The target was MntR, a bacterial transcriptional regulator.

Target sequence: MRLKEIPLSESHEDYLEIILDLEKTHKVARVKDIAERMGVQPAAVTGALKTLGVKRLIHYAPYRFITLTEKGTRIAREITRRHDILKDFLLRVLQVDAQRAEAAACRMEHAMDAQTIDKLLKFIKFIDNCPRTGSDWVQAFLNYCATDTKNPADCLSCLETCRHQYDGRDRTG

Starting binder sequence: QTEQERKLEELMKQMDEFYEYAERRFGGKDPDDFSDEEREDLEELNDKMEQKQEEFYEENEDYVFDDDDQ

Predicted complex (target, then binder):
């Protein structure tokens, strides 16, 4: 029971994600390449890889290339999925610059479960596809963030502007 | 400490011993320079390591690392 509930550390999840990326580029996943990507010493990498190997998430042995097991691949794919969804939300919805979006997505991906990410993805799709929330809604959010005042008259003016823009828009898609 | 946790610690110790053996036997030697005997010894070592991990996993199926419950 308790063994089933022992979670992977955030760094172990990062290792799996990196190994998956190295496999996708048809590169050999070597300790040196992983250490460079993680920004750590090779000794820290070898310790983590031994643990991941014992957990049957990677194939790790002397003089062998490092590869993911089927279970390791599933975990790495889920972390990558969370990263991509979070990055898209930060970039497109919140309009955060690319470097800050990437850094935040890397940190947030470990904290969110699959169900929460699924809700976030549905929210992103809602914003993208609902006529009530299109690109004008995103611009209104940015204007709200840029103004210093939260006067109710400003909110009423904003709503009226959004109504006029929506009524005048061509609904092509 | 549960019996599964004790077996995991023993497995990790065995993996460390395999890596120590590899260092003693092959000691940073270029794999391109391995003799046929050295290549066979390395293959046998790697097979033993994999077999040990498979035995642990099969005996301890409740020890699941991913939290994906479908």
């Amino acid at each position: 029971m308790r063994l089933k509930e022992i979670p992977l550390s955030e760094s172990h999840e990062d290792y799996l994600e990196i190994i998956l990326d190295l496999e996708k580029t048809h590169k050999v996943a070597r300790v040196k390449d992983i250490a460079e990507r993680m920004g750590v010493q090779p000794a820290a990498v070898t310790g983590a890889l031994k643990t991941l190997g014992v957990k049957r998430l990677i194939h790790y042995a002397p003089y062998r290339f490092i590869t993911l097991t089927e279970k390791g691949t599933r975990i790495a794919r889920e972390i990558t999925r969370r990263h991509d969804i979070l990055k898209d939300f930060l970039l497109r919805v919140l309009q955060v610059d690319a470097q800050r979006a990437e850094a935040a997505a890397c940190r947030m991906e470990h904290a969110m479960d699959a169900q929460t990410i699924d809700k976030l993805l549905k929210f992103i799709k809602f914003i993208d596809n609902c006529p009530r929330t299109g690109s004008d809604w995103v611009q209104a959010f940015l204007n709200y963030c840029a103004t210093d005042t939260k006067n109710p008259a400003d909110c009423l003016s904003c709503l009226e502007t959004c109504r006029h823009q929506y009524d005048g828009r061509d609904r092509t898609g | 400490q549960t019996e599964q946790e004790r077996k995991l610690e023993e497995l990790m110790k065995q993996m460390d011993e395999f890596y120590e053996y590899a260092e003693r036997r092959f000691g940073g030697k270029d794999p391109d320079d391995f003799s046929d005997e050295e290549r066979e010894d390395l293959e046998e070592l790697n097979d033993k390591m994999e077999q040990k991990q498979e035995e642990f996993y099969e005996e301890n199926e409740d020890y699941v690392f991913d939290d994906d419950d479908q």

All structures and binding effects here were predicted by scoring computer-built interfaces, and none was measured.

## Trial 1

Q53->I and Y57->W were made in helix 2 of the starting binder, which had no reliably placed contacts. The pair was far superior by the score and became the parent sequence. I53 lay against target V54 and R56, while W57 rested on R56 and hydrogen-bonded to the V54 backbone. A branched hydrocarbon and a large ring with a hydrogen-bond donor probably gave the binder an anchor, though their contributions were not separated.

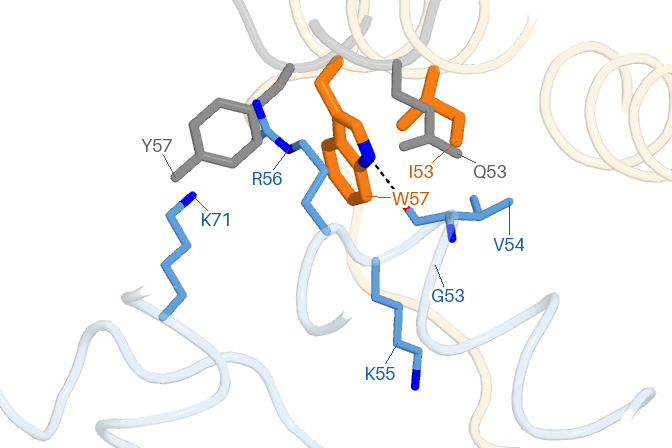
Q53->I and Y57->W near target V54 and R56, with old side chains gray, new ones orange and target residues blue. These views use one predicted model apiece and draw its polar contacts as dashes; the description keeps to bonds found in a majority of the models.

## Trial 2

M12->F and D16->E in helix 1 were combined with L42->Y and N46->F in helix 2. M12 had touched target K50 and V54, and D16 had formed a salt bridge with K50. L42 had met target P62 and Y63, and N46 had grazed A61, P62 and R64. The variant was predicted to bind much more weakly. The new residues kept or added most contacts, but binder Y19 lost its hydrogen bonds to the target backbone. Three added rings may have crowded the interface.

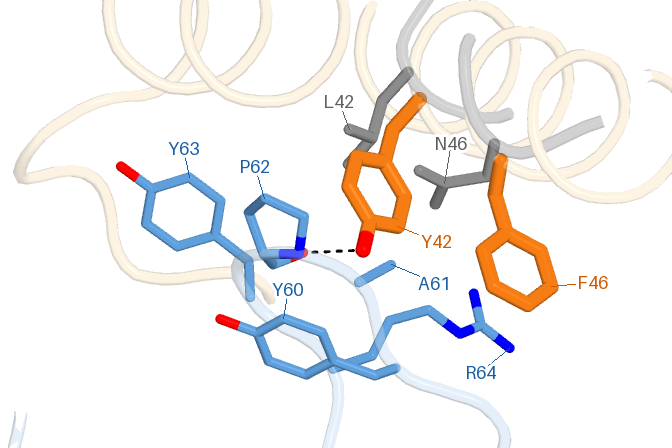
L42->Y and N46->F beside the target loop from Y60 to R64.

## Trial 3

Y19->M replaced a helix 1 ring that touched target K50, Y60, A61 and P62 and hydrogen-bonded to the Y60 and A61 backbone. The score was essentially unchanged, so Y19 stayed. Methionine reached only Y60 and P62. The hydrogen bonds seemed dispensable, although a new salt bridge from binder E43 to target R64 may have compensated.

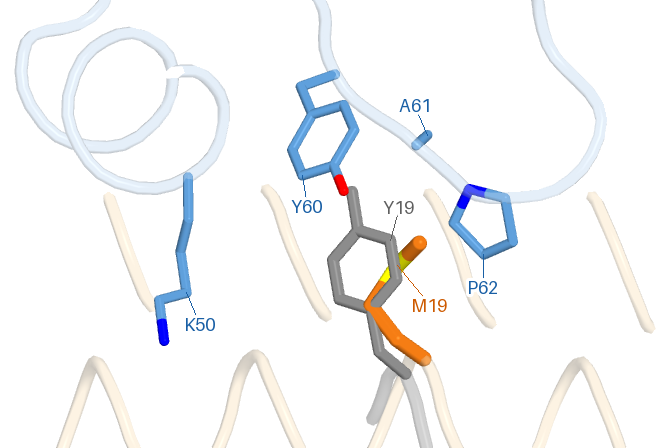
Y19->M with target K50, Y60, A61 and P62.

## Trial 4

Y19->F removed only the hydroxyl that bonded to the backbone of target Y60 and A61. Predicted binding was tighter, and the mutation entered the parent sequence. F19 kept all four neighbors of the ring: target K50, Y60, A61 and P62. The hydroxyl's bonds may not have repaid the cost of taking it out of water, while the ring covered more of this patch than methionine had.

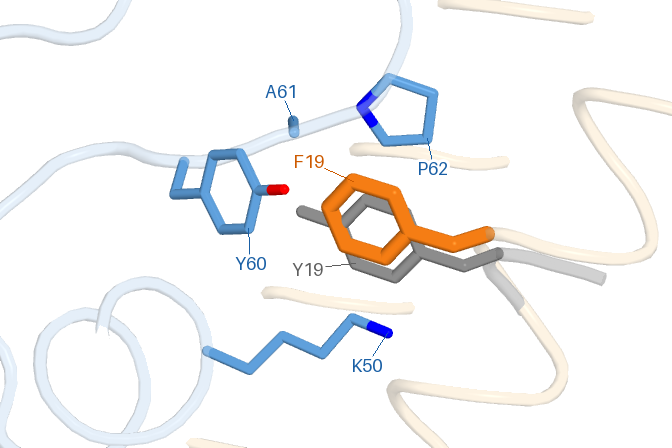
Y19->F with target K50, Y60, A61 and P62.

## Trial 5

F19->V and F26->I replaced two helix 1 rings. F19 had covered target K50 and Y60 through P62, and F26 had rested on target Y63 with a backbone hydrogen bond to it. The result was far inferior by the score. The binder shifted, V19 reached only Y60 and P62, and binder positions 26 and 27 both lost their hydrogen bonds to Y63. The smaller, beta-branched side chains probably filled these sites poorly, but either could have been responsible.

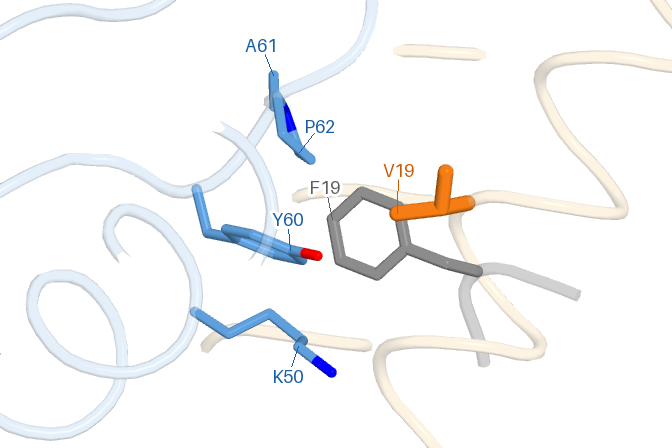
F19->V with target K50, Y60, A61 and P62.

## Trial 6

The mutations were M12->R, E23->R, L42->I and Q70->L. M12 had contacted target K50, T51 and V54, L42 had touched target Y63, E23 had brushed it, and terminal Q70 had no stable partner. Much weaker binding was predicted. R12 lost K50 and only skimmed T51 and V54, I42 kept Y63, and R23 and L70 had no lasting contacts. Repulsion between R12 and target K50 was one plausible cause.

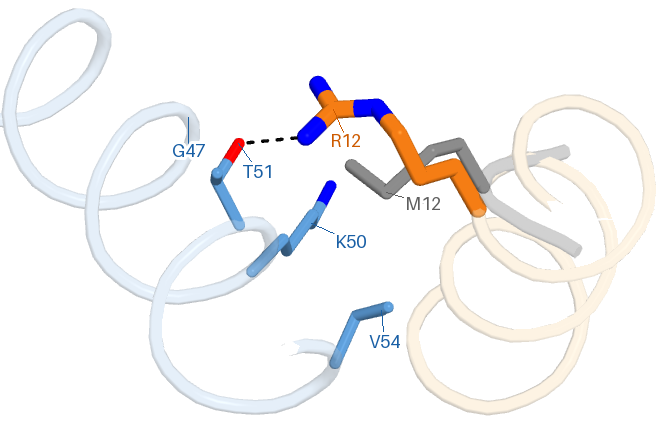
M12->R near target K50, T51 and V54.

## Trial 7

M12->D changed the residue against target K50, T51 and V54, and E43->Y changed the helix 2 salt-bridge partner of target R64. The variant scored level with the parent sequence and was not kept. D12 formed a salt bridge with K50, whereas Y43 made no stable contact. One ion pair may have offset the loss of the other.

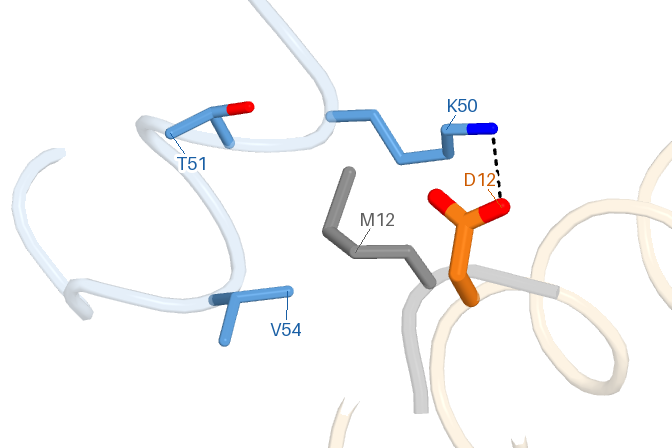
M12->D near target K50, T51 and V54.

## Trial 8

D66->E lengthened an acid in the binder's tail that had no lasting contact with the target. Predicted binding hardly moved, and D66 was retained. E66 found no partner either, which likely explained the indifference.

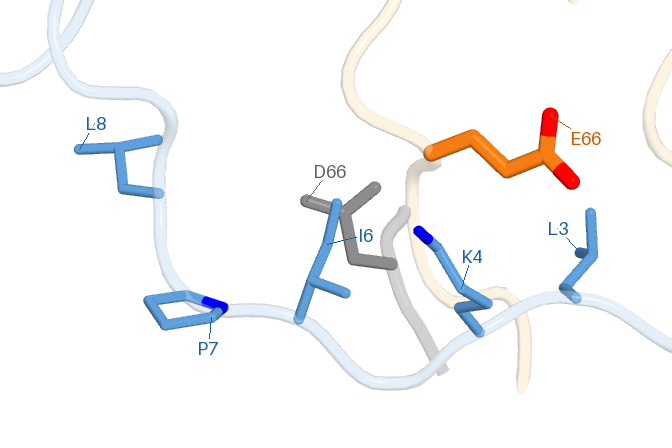
D66->E with target L3, K4 and I6 through L8.

## Trial 9

P31->V altered a residue touching target Y63 from the loop between the binder's helices. The two versions were comparable by the score, so P31 remained. Valine also touched Y63, suggesting that either small nonpolar side chain would serve.

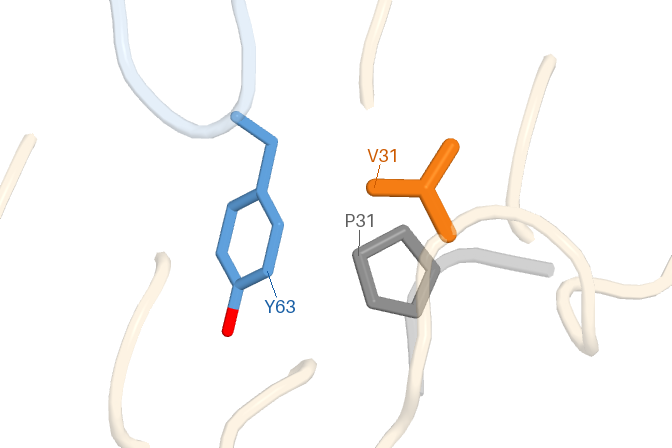
P31->V beside target Y63.

## Trial 10

E23->R reversed a charge at the edge of target Y63, and E43->D shortened the acid paired with target R64. Binding was predicted to be about the same, and neither was adopted. R23 still grazed Y63, and D43 preserved the salt bridge. This tolerance made E23->R an unlikely main cause of the loss in trial 6.

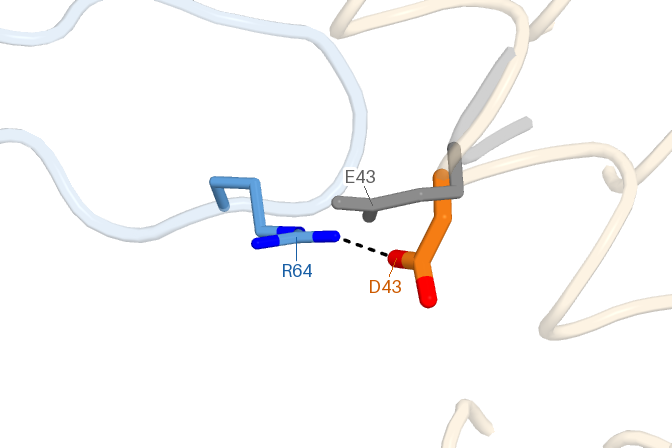
E43->D beside target R64.

## Trial 11

P31->Q and L42->F, both at residues touching target Y63, were joined by F65->Y and D68->P in the tail. F65 had lain against target K55, and D68 had sat near the like charge of target E5. The combination proved far inferior by the score. Q31 hydrogen-bonded to the Y63 backbone, F42 spread over target P62 through R64, Y65 added target T51 and V54, and P68 had no stable partner. However, binder F26 lost its hydrogen bond to Y63, and F19 lost target K50. As in trial 2, a ring at position 42 may have disturbed the fit, though it was never tested alone.

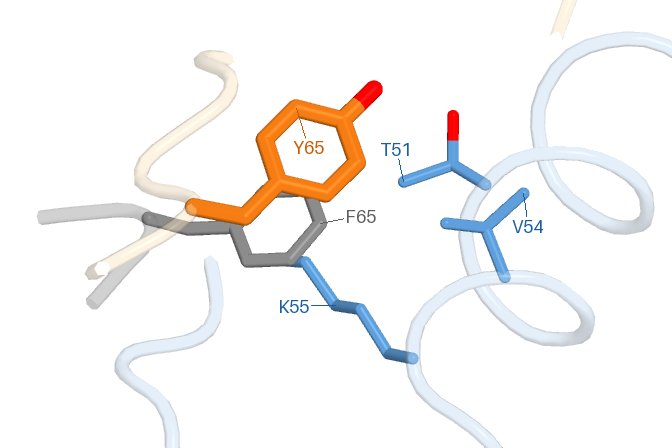
F65->Y with target T51, V54 and K55.

## Trial 12

L11->F enlarged a helix 1 side chain resting on target V54. This variant was predicted to bind far more weakly. F11 still touched V54, so the contacts did not explain the drop. A rigid ring may have fitted the space less well than leucine.

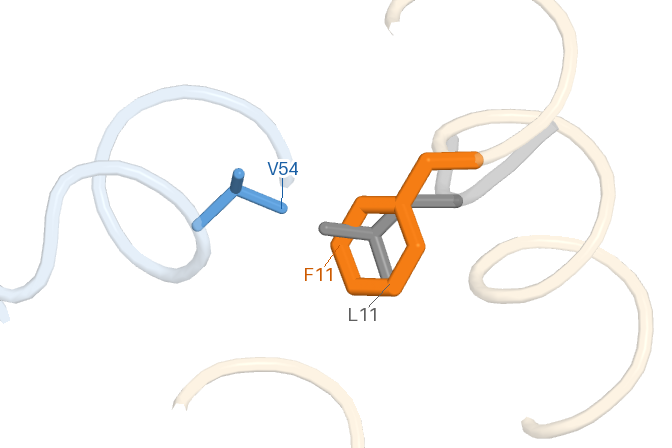
L11->F beside target V54.

## Trial 13

L8->H changed a helix 1 residue that only brushed target V54. The score showed no real difference, and L8 stayed. Histidine made the same marginal contact, so the position was probably too peripheral to matter much.

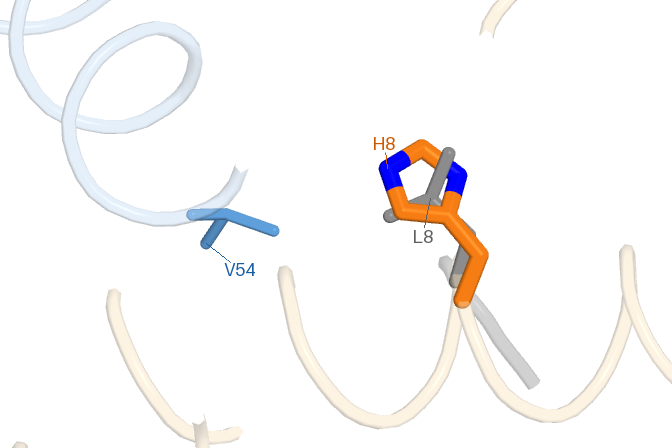
L8->H near target V54.

## Trial 14

V64->L lengthened a tail residue that touched target P7. The mutant was inferior by the score. L64 held no stable contact, and the binder shifted on the target. The more compact valine may have helped seat the tail.

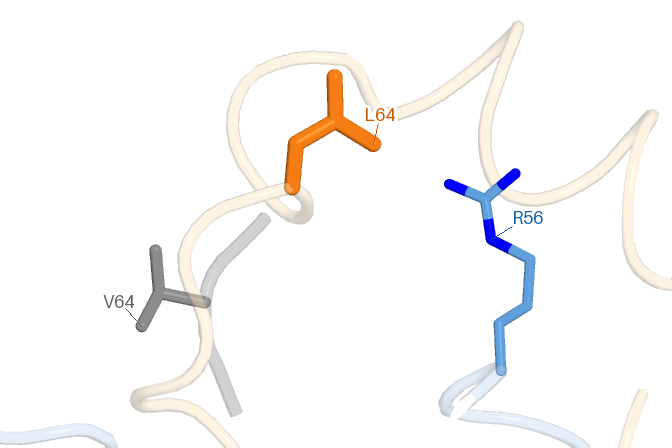
V64->L near target R56, with the old binder laid onto the new pose.

## Trial 15

G27->A changed a loop residue whose backbone hydrogen-bonded to target Y63, and F65->Y changed the ring against target K55. Predicted binding was much like that of the parent sequence, which was kept. A27 lost the bond, while Y65 added target T51 and V54 and a backbone hydrogen bond to K55. These effects may have cancelled, and they suggested that the loss in trial 11 came mainly from its other mutations.

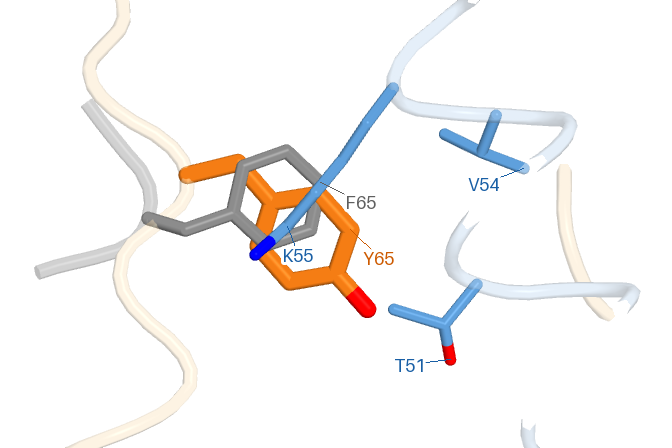
F65->Y with target T51, V54 and K55.

## Trial 16

M15->I, M49->H, K52->S and E61->P were made together. M15 in helix 1 had grazed target V54, M49 in helix 2 had touched target A61 and P62, and K52 and E61 had no stable partners. The variant was predicted to bind more tightly and became the parent sequence. I15 lay against target K50 and H49 kept only A61, while S52 and P61 made no lasting contact. Binder N46 gained a hydrogen bond to the P62 backbone and F65 reached V54, although M12 lost target T51 and V54. Better packing along K50 or a stiffer tail from proline may have helped, but no mutation could be credited individually.

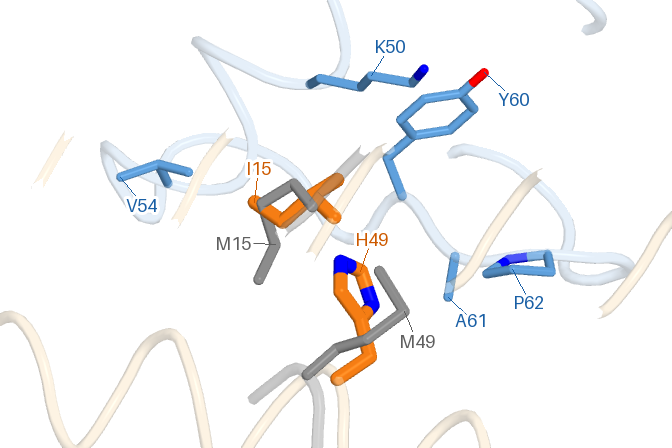
M15->I and M49->H with target K50, V54 and Y60 through P62.

## Trial 17

D16->E lengthened the acid paired with target K50, and G27->N replaced the glycine hydrogen-bonded to target Y63. The outcome was a near tie by the score, and neither was carried forward. E16 kept the salt bridge, while N27 lost the hydrogen bond. The charge at position 16 appeared to matter more than its length.

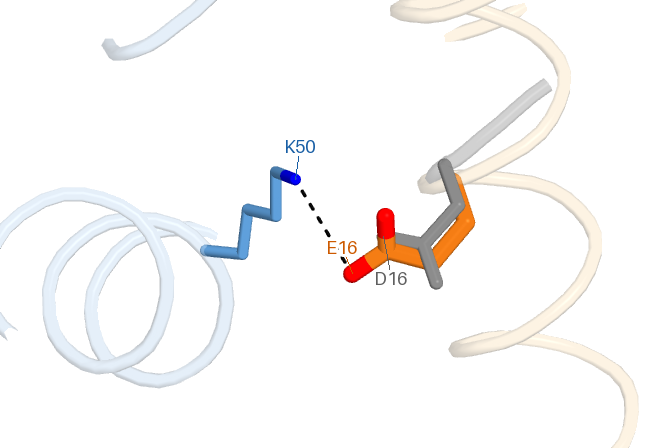
D16->E beside target K50.

## The final design

The best design came from trial 16 and carried M15->I, Y19->F, M49->H, K52->S, Q53->I, Y57->W and E61->P. It was far superior to the start by the score, with a confidently modelled interface.

Final binder sequence: QTEQERKLEELMKQIDEFFEYAERRFGGKDPDDFSDEEREDLEELNDKHEQSIEEFWEENPDYVFDDDDQ

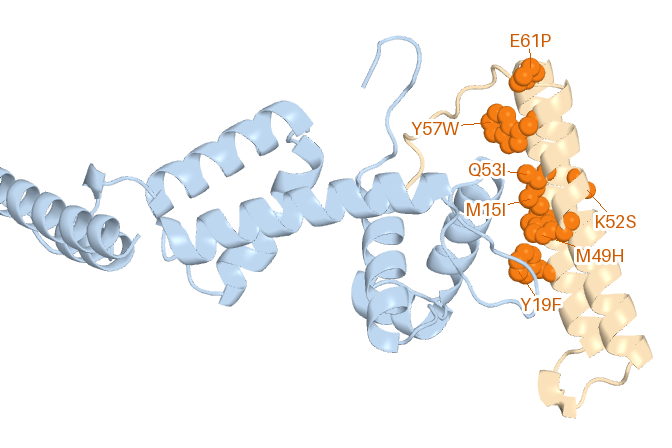
The final complex, with the target pale blue, the binder pale orange and side chains that differ from the start as orange spheres.

## What the predictions favor

The predictions favored nonpolar cover for target V54 and R56, supplied by binder L11, I53 and W57, with the tryptophan also bonding to the V54 backbone. At binder position 19, phenylalanine suited target K50 and Y60 through P62 better than tyrosine. Target K50 was flanked by the hydrophobic M12 and I15 and paired with an acid at position 16, either aspartate or glutamate. Target Y63 was surrounded by binder A22, F26, F34 and L42, while N46 bonded to the target P62 backbone. In the tail, F65 covered target T51, V54 and K55, and D67 paired with K55.

The clearest changes to avoid were phenylalanine at binder position 11 and, less severely, leucine at 64. Arginine at 12, replacement of L42, and shrinking F19 and F26 were also suspect, although each appeared only in combinations. Added bulk or extra contacts did not reliably improve predicted binding.